The target is the bacterial Doc toxin, also called the death on curing protein, in a sequence that may be only one domain of it: MKVVWFAYVMLDLKLVKDCIAQDNSKAVQQMVESIKKSVFLLSQQPSSGRLGRVPNTRELIAHKTPFILPYRVRDNQIEILRVLHTSRQRPKDIL
The starting binder is a nanobody, numbered like the target, sequentially from its first residue: QVQLVETGGGLVQAGGSLRLSCAASGNISSIGGMGWFRQAPGKQRELVAAIFSGDLTFYADSVKGRFTISRDNTKGSVYLQMNSLKPEDTAVYYCAAVDPRSSSEDVDYWGRGTQVTVSS

Predicted starting complex, target first:
């Protein structure tokens, strides 16, 4: 199933970089690749995420990362809405 | 305070190449990341590629290995080299920029877009 990354994910990815120690670009790249690998596996089983806090959404827990990805399946696509750190307060609105 | 202008779109045959350019003007020192989105008719705008400080890049899986994002920090410009183009790459391509010091919860600046059409 095709994966679509929403616009706010661009800002979330910037924050992913900032959460990792500066001058460790290799670790940042590895974290981003782990997130993308989890999303790839999700694309093979789109209903595998847990039910989200927002109606009609689910949440992917990105394996071996501190990140949760709210998503929804719409128009035969997986829409990745956010990339959220588990230690941060969840936003009230992800749409 | 920042204006983004895309160029380099056009009509190309499947398997061909295009290079998109995005020129930023205004307070370009405030830009912490730049990227490309695309929107096909009747579809949602989707992130294609992004580049941040420290040369961190992100690519959607549909374009990885075919598209390359690069940045000229001295000019405030970002580029998207698009190779091995497919008809499904047909869309309006938008340049986008984020200011990490902004309180906005969204992309801070959008360009007007440039049409890319890939014929079979």
């Amino acid at each position: 199933m095709k994966v679509v990354w929403f616009a706010y994910v661009m800002l979330d990815l910037k924050l992913v970089k900032d959460c990792i120690a500066q001058d460790n670009s290799k670790a940042v790249q590895q974290m981003v690749e782990s997130i993308k690998k989890s999303v790839f596996l999700l694309s093979q089983q789109p209903s595998s995420g847990r039910l989200g806090r927002v109606p009609n959404t689910r949440e992917l827990i990105a394996h071996k990362t501190p990140f949760i990805l709210p998503y929804r399946v719409r128009d035969n696509q997986i829409e990745i809405l956010r990339v959220l750190h588990t230690s941060r307060q969840r936003p009230k609105d992800i749409l | 305070q920042v204006q983004l202008v895309e160029t380099g779109g056009g009509l190309v045959q499947a398997g061909g190449s295009l290079r998109l350019s995005c020129a930023a003007s205004g307070n370009i020192s405030s830009i912490g990341g730049m990227g490309w989105f695309r929107q096909a008719p009747g579809k949602q705008r989707e992130l294609v590629a992004a580049i941040f400080s420290g040369d961190l890049t992100f690519y959607a899986d549909s374009v990885k290995g075919r598209f390359t994002i690069s940045r000229d920090n001295t000019k405030g410009s970002v580029y998207l080299q698009m190779n091995s183009l497919k008809p499904e790459d047909t869309a309006v391509y938008y340049c986008a920029a984020v200011d990490p010091r902004s309180s906005s919860e969204d992309v801070d600046y959008w360009g007007r877009g440039t049409q890319v059409t890939v014929s079979s």
Every structure and every verdict on binding described below is computed; none has been measured.

The first variant carries p.Leu56Tyr. In the starting design, binder Leu56 sits in CDR2 and rests against Lys17, Val28 and Gln29 of the target. The mutation is predicted to be harmful: the variant ranks lower, and the starting design remains the current lead. The model does not settle on a reliable placement for the altered complex, so new contacts cannot be read. One possible reason is that Tyr is larger and more polar than the Leu that fits against Val28.

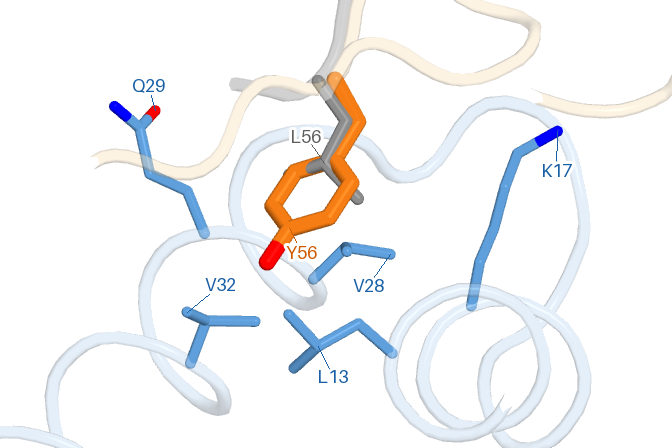
Close-up of p.Leu56Tyr, with the old side chain in gray, the new one in orange, and target residues including Lys17, Val28 and Gln29 in blue. These views use one predicted model apiece and draw its polar contacts as dashes; the description keeps to bonds found in a majority of the models.

Next comes p.Pro100Arg, in CDR3. The binder's Pro100 lies against target Lys14. This variant ranks far higher than the starting design and becomes the current lead, so Arg100 is carried forward. The backbone of Arg100 now forms a hydrogen bond to Lys14. Elsewhere in the loop, binder Val98 also reaches Lys14, and binder Glu105 forms a salt bridge with target Arg82. Arg and Lys are both positively charged, so attraction between their side chains is an unlikely explanation; the added contacts are a more plausible one.

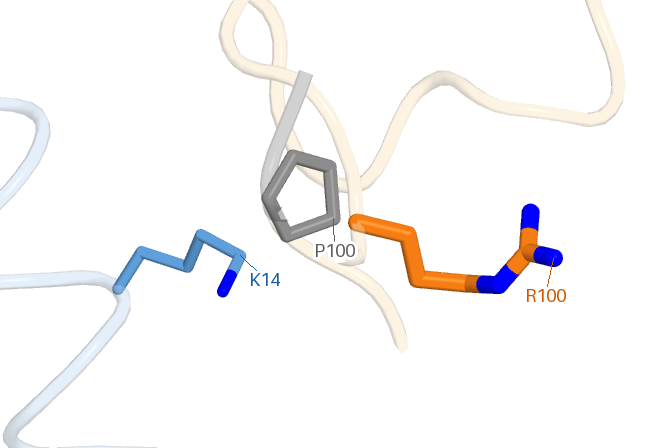
Close-up of p.Pro100Arg beside target Lys14.

The following mutation is p.Glu105Phe, further along CDR3. In the current lead, Glu105 touches target Tyr8 and Arg82 and holds its salt bridge with Arg82. The swap is predicted to be strongly damaging; the variant ranks far lower, and Glu105 stays. No trustworthy placement emerges for the new complex, so there are no contacts to compare. The bulk of the aromatic ring may simply not suit this spot.

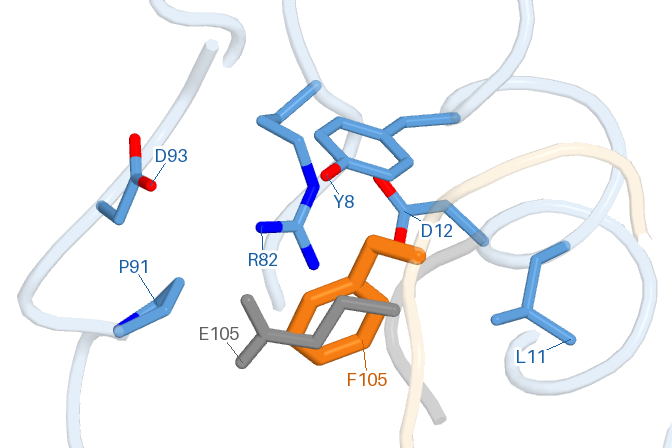
Close-up of p.Glu105Phe, with target residues including Tyr8 and Arg82.

With p.Ser102Trp, a small CDR3 residue that only grazes target Leu11 and Lys14 gives way to the largest natural side chain. Predicted affinity is lower, and the current lead is unchanged. Trp102 finds no lasting contact with the target. Its neighbors suffer as well: Val98 no longer rests on Lys14, Glu105 loses its salt bridge with Arg82, and binder Asp106 moves off Tyr8. The size of Trp probably disturbs the loop around it.

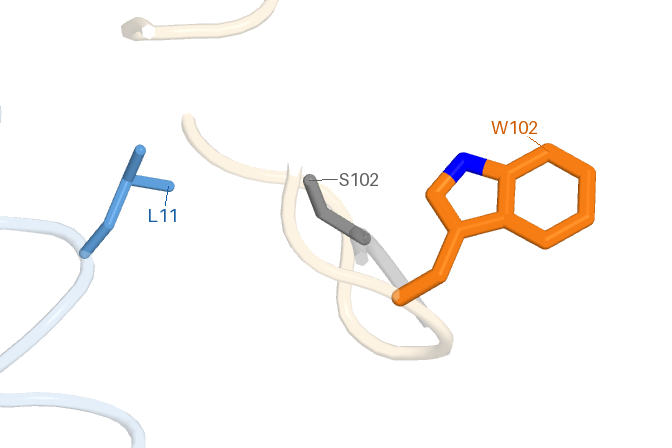
Close-up of p.Ser102Trp near target Leu11.

Position 105 returns with p.Glu105Gly. The starting point is the same Glu105, touching Tyr8 and joined to Arg82 by a salt bridge, but the replacement now has no side chain to speak of. The mutation is predicted to be advantageous: the variant ranks higher and becomes the current lead, carrying Arg100 and Gly105. Gly105 itself only brushes target Tyr8 and Leu11. The gains lie elsewhere, where binder Leu56 reaches Val32, and Ser102 settles against Leu11 while its backbone hydrogen-bonds to Lys14. A small residue here plausibly leaves room for those contacts, which would also fit the poor showing of Phe.

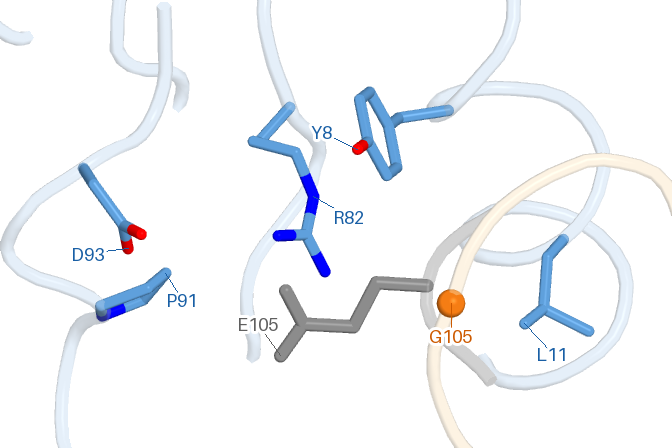
Close-up of p.Glu105Gly, with target residues including Tyr8, Leu11 and Arg82.

The neighboring CDR3 residue is altered in p.Asp106Gly. Asp106 lies against target Tyr8. Here the change is predicted to stabilize the complex substantially: the variant ranks far higher and is the new current lead, with Arg100, Gly105 and Gly106 together. Gly106 makes only light contact with Tyr8 and Leu11, and Ser102 gives up its packing on Leu11, yet the backbone of Gly105 gains a hydrogen bond to Tyr8. The likely inference is that a small, uncharged residue lets this stretch of loop sit well beside Tyr8.

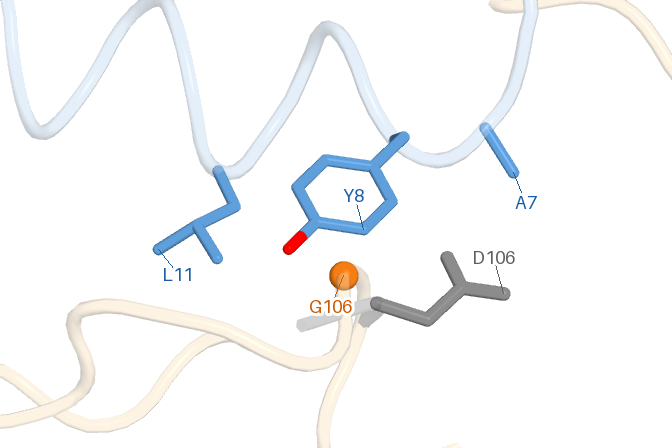
Close-up of p.Asp106Gly, with target residues Ala7, Tyr8 and Leu11.

In p.Ser103Asp, a CDR3 residue that lightly meets target Leu11 and Leu15 acquires a negative charge. The mutation is predicted to be harmless, ranking level with the current lead, which is kept. Asp103 still grazes both leucines and now comes near target Arg88 too. The charges are opposite, but no salt bridge forms, which may be why nothing is gained.

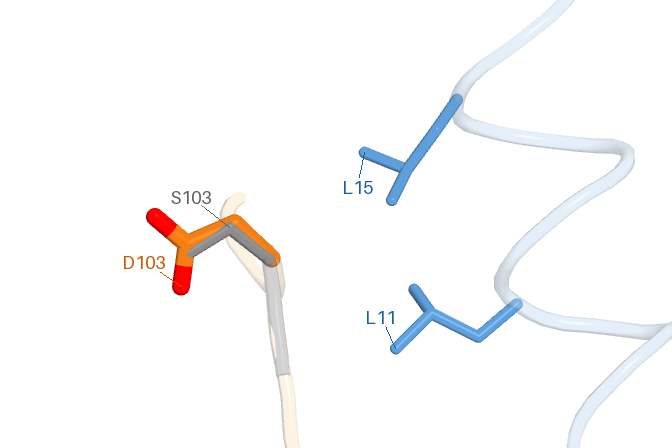
Close-up of p.Ser103Asp near target Leu11 and Leu15.

The variant p.Met34Tyr moves to CDR1, where binder Met34 has slight contact with target Met10. Predicted affinity is essentially unchanged, so Met34 stays. Tyr34 meets Met10 just as lightly as before, and with so little contact on either side of the swap, the side chain probably matters little to the interface.

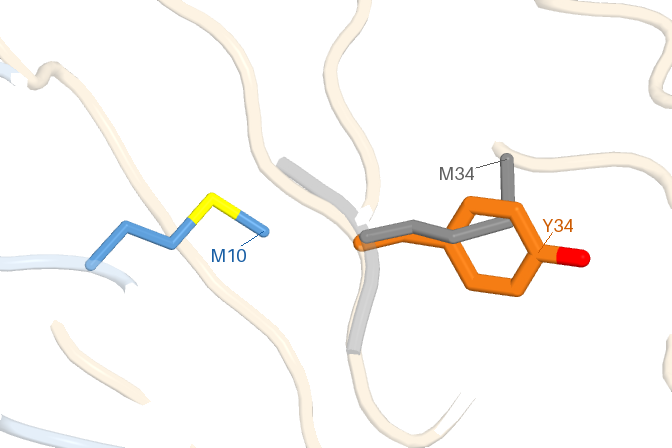
Close-up of p.Met34Tyr beside target Met10.

At the start of CDR3, p.Ala96Val enlarges a small residue that merely grazes target Met10. The variant ranks lower, and Ala96 is retained. This happens despite added contacts: Val96 now rests on Met10, binder Phe37 reaches Phe6, and binder Ala50 joins in at Met10. The contacts do not explain the loss, though the extra bulk may carry a cost that they do not show.

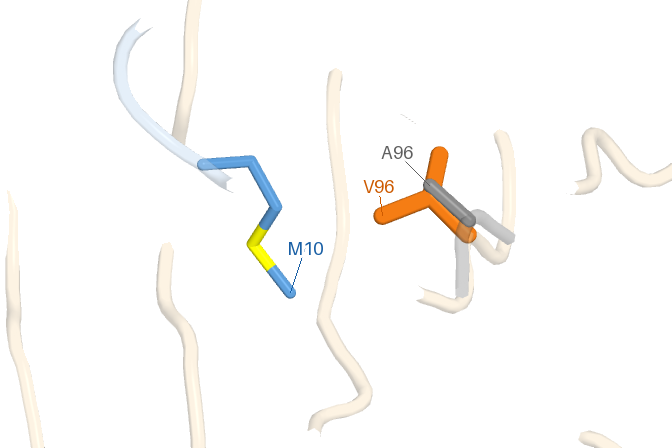
Close-up of p.Ala96Val beside target Met10.

Next is p.Ser53Tyr, in CDR2, where binder Ser53 forms a hydrogen bond to target Lys17. The larger aromatic residue is predicted to be tolerated, with no real shift in rank, and the current lead stands. The backbone of Tyr53 hydrogen-bonds to Lys17, so a link to that lysine survives the exchange, which may account for the even result.

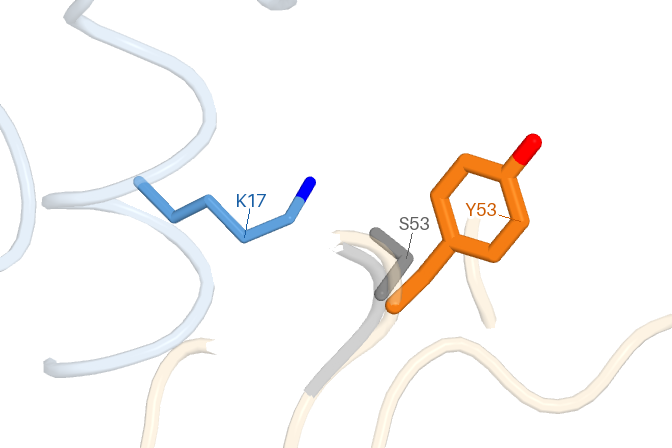
Close-up of p.Ser53Tyr beside target Lys17.

One residue earlier, p.Phe52Leu replaces an aromatic ring that spans target Met10, Leu13, Lys14 and Lys17. It is predicted to destabilize the complex severely, ranking far lower, and Phe52 remains. The model offers no dependable placement for Leu52. Leu is still hydrophobic, so the likelier loss is the size and aromatic character of Phe, which covers several target residues at once.

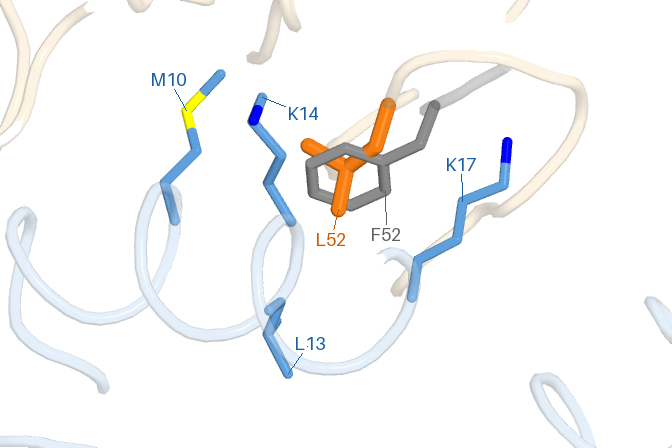
Close-up of p.Phe52Leu, with target residues Met10, Leu13, Lys14 and Lys17.

A subtler exchange, p.Phe58Tyr, keeps the ring and adds a hydroxyl group. Binder Phe58, also in CDR2, nestles among target Trp5, Leu13 and Lys36. Even so, the mutation is predicted to be very damaging, and the variant ranks far below the current lead, which is unchanged. Its placement is too uncertain to interpret. The added polar group may be unwelcome beside Trp5 and Leu13.

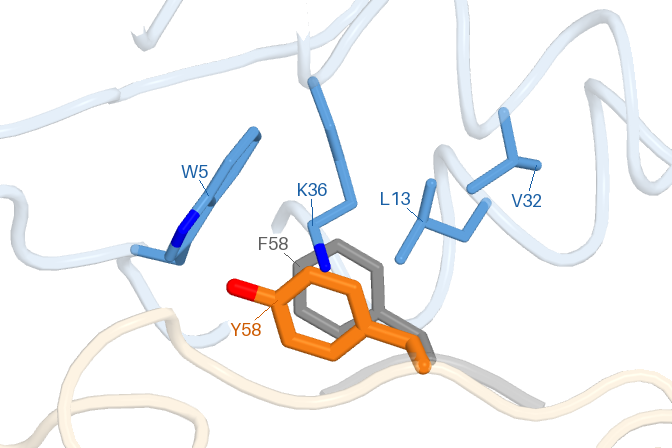
Close-up of p.Phe58Tyr laid onto the earlier design's pose, with target residues including Trp5, Leu13 and Lys36.

In CDR1, p.Gly33Arg puts a long, charged side chain where Gly33 has only a faint touch on target Met10. Predicted affinity is far lower, and Gly33 stays. Again the new complex has no placement worth reading. Both the size and the charge of Arg are plausible problems beside the hydrophobic Met10.

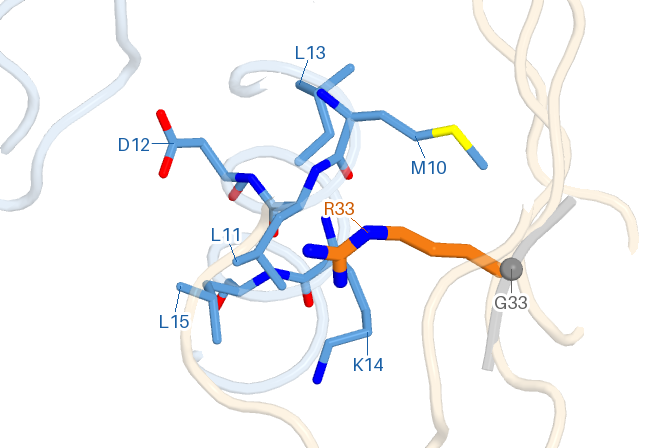
Close-up of p.Gly33Arg laid onto the earlier design's pose, with target residues including Met10.

Nearby, p.Gly35Ser is a far smaller step, from a glycine that barely meets target Met10 to a residue with a short polar side chain. It too ranks far lower, leaving the current lead in place. Ser35 does make fuller contact with Met10, but binder Val98 loses its hold on Leu11. That one lost contact hardly accounts for so large a drop; perhaps there is little room for any side chain here.

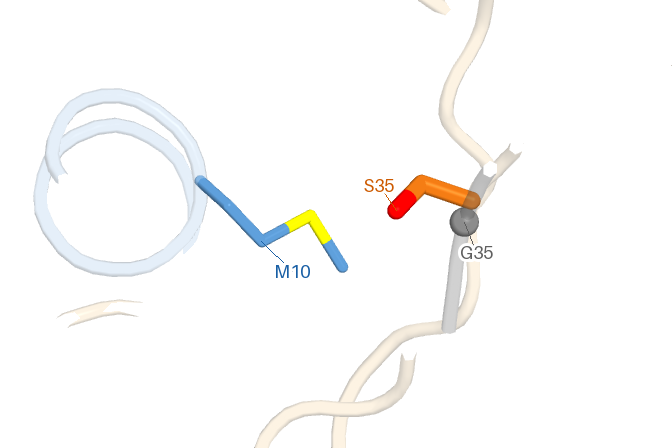
Close-up of p.Gly35Ser beside target Met10.

The variant p.Arg101Ser removes a positive charge from CDR3, where binder Arg101 lightly touches target Lys14. The change is predicted to be neutral, and the current lead is kept. Ser101 has the same slight contact with Lys14, so the long charged side chain appears to add little.

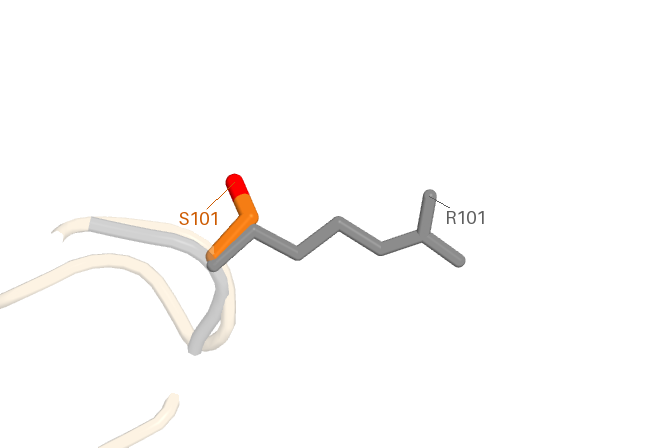
Close-up of p.Arg101Ser, with no target residue close enough to be drawn.

Finally, p.Ser53Trp revisits the CDR2 serine that hydrogen-bonds to target Lys17, this time with an even larger aromatic side chain. The variant ranks about level with the current lead, which does not change. As with Tyr, the backbone of Trp53 forms a hydrogen bond to Lys17, and the larger ring brings no predicted benefit.

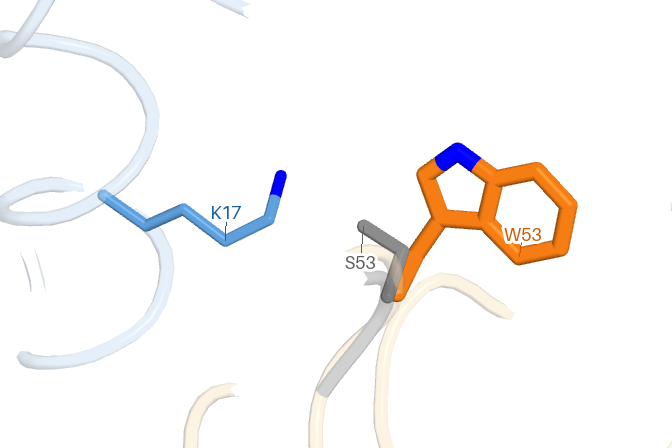
Close-up of p.Ser53Trp beside target Lys17.

The best design overall is therefore the lead carrying p.Pro100Arg, p.Glu105Gly and p.Asp106Gly, which ranks far higher than the starting nanobody: QVQLVETGGGLVQAGGSLRLSCAASGNISSIGGMGWFRQAPGKQRELVAAIFSGDLTFYADSVKGRFTISRDNTKGSVYLQMNSLKPEDTAVYYCAAVDRRSSSGGVDYWGRGTQVTVSS

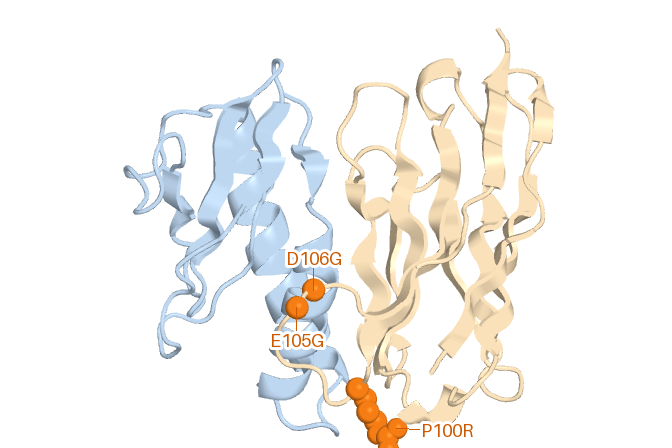
The whole final complex, with the target in pale blue, the binder in pale orange, and the side chains that differ from the start as orange spheres.

What the predictions favor for this target is a hydrophobic center with a compact CDR3 beside it. Binder Phe52 and Phe58 cover the patch formed by target Trp5, Met10, Leu13 and the carbon chains of nearby lysines. Both positions call for Phe: neither Leu at 52 nor Tyr at 58 is an adequate substitute. Leu56 suits the area around Val28 and Val32 better than Tyr does.

In CDR3, Arg is strongly preferred to Pro at 100, where the backbone meets Lys14. Gly is favored at 105, and Phe is to be avoided there. Gly is also favored at 106, though it was tried only with Gly105 already present. The loss of the Glu105 salt bridge shows that an attractive contact can be worth giving up. Ser102 should stay small, at least compared with Trp.

Close to Met10, small residues are safest: Gly33, Gly35 and Ala96 all fare worse when enlarged, even where contacts increase. Positions 34, 53, 101 and 103 tolerate the changes tried, which makes them places to adjust other properties rather than likely sources of affinity. At the edges, binder Glu46 pairs with target Lys2 and Asp61 with Lys36, so negative charge appears well placed there, although neither position was varied.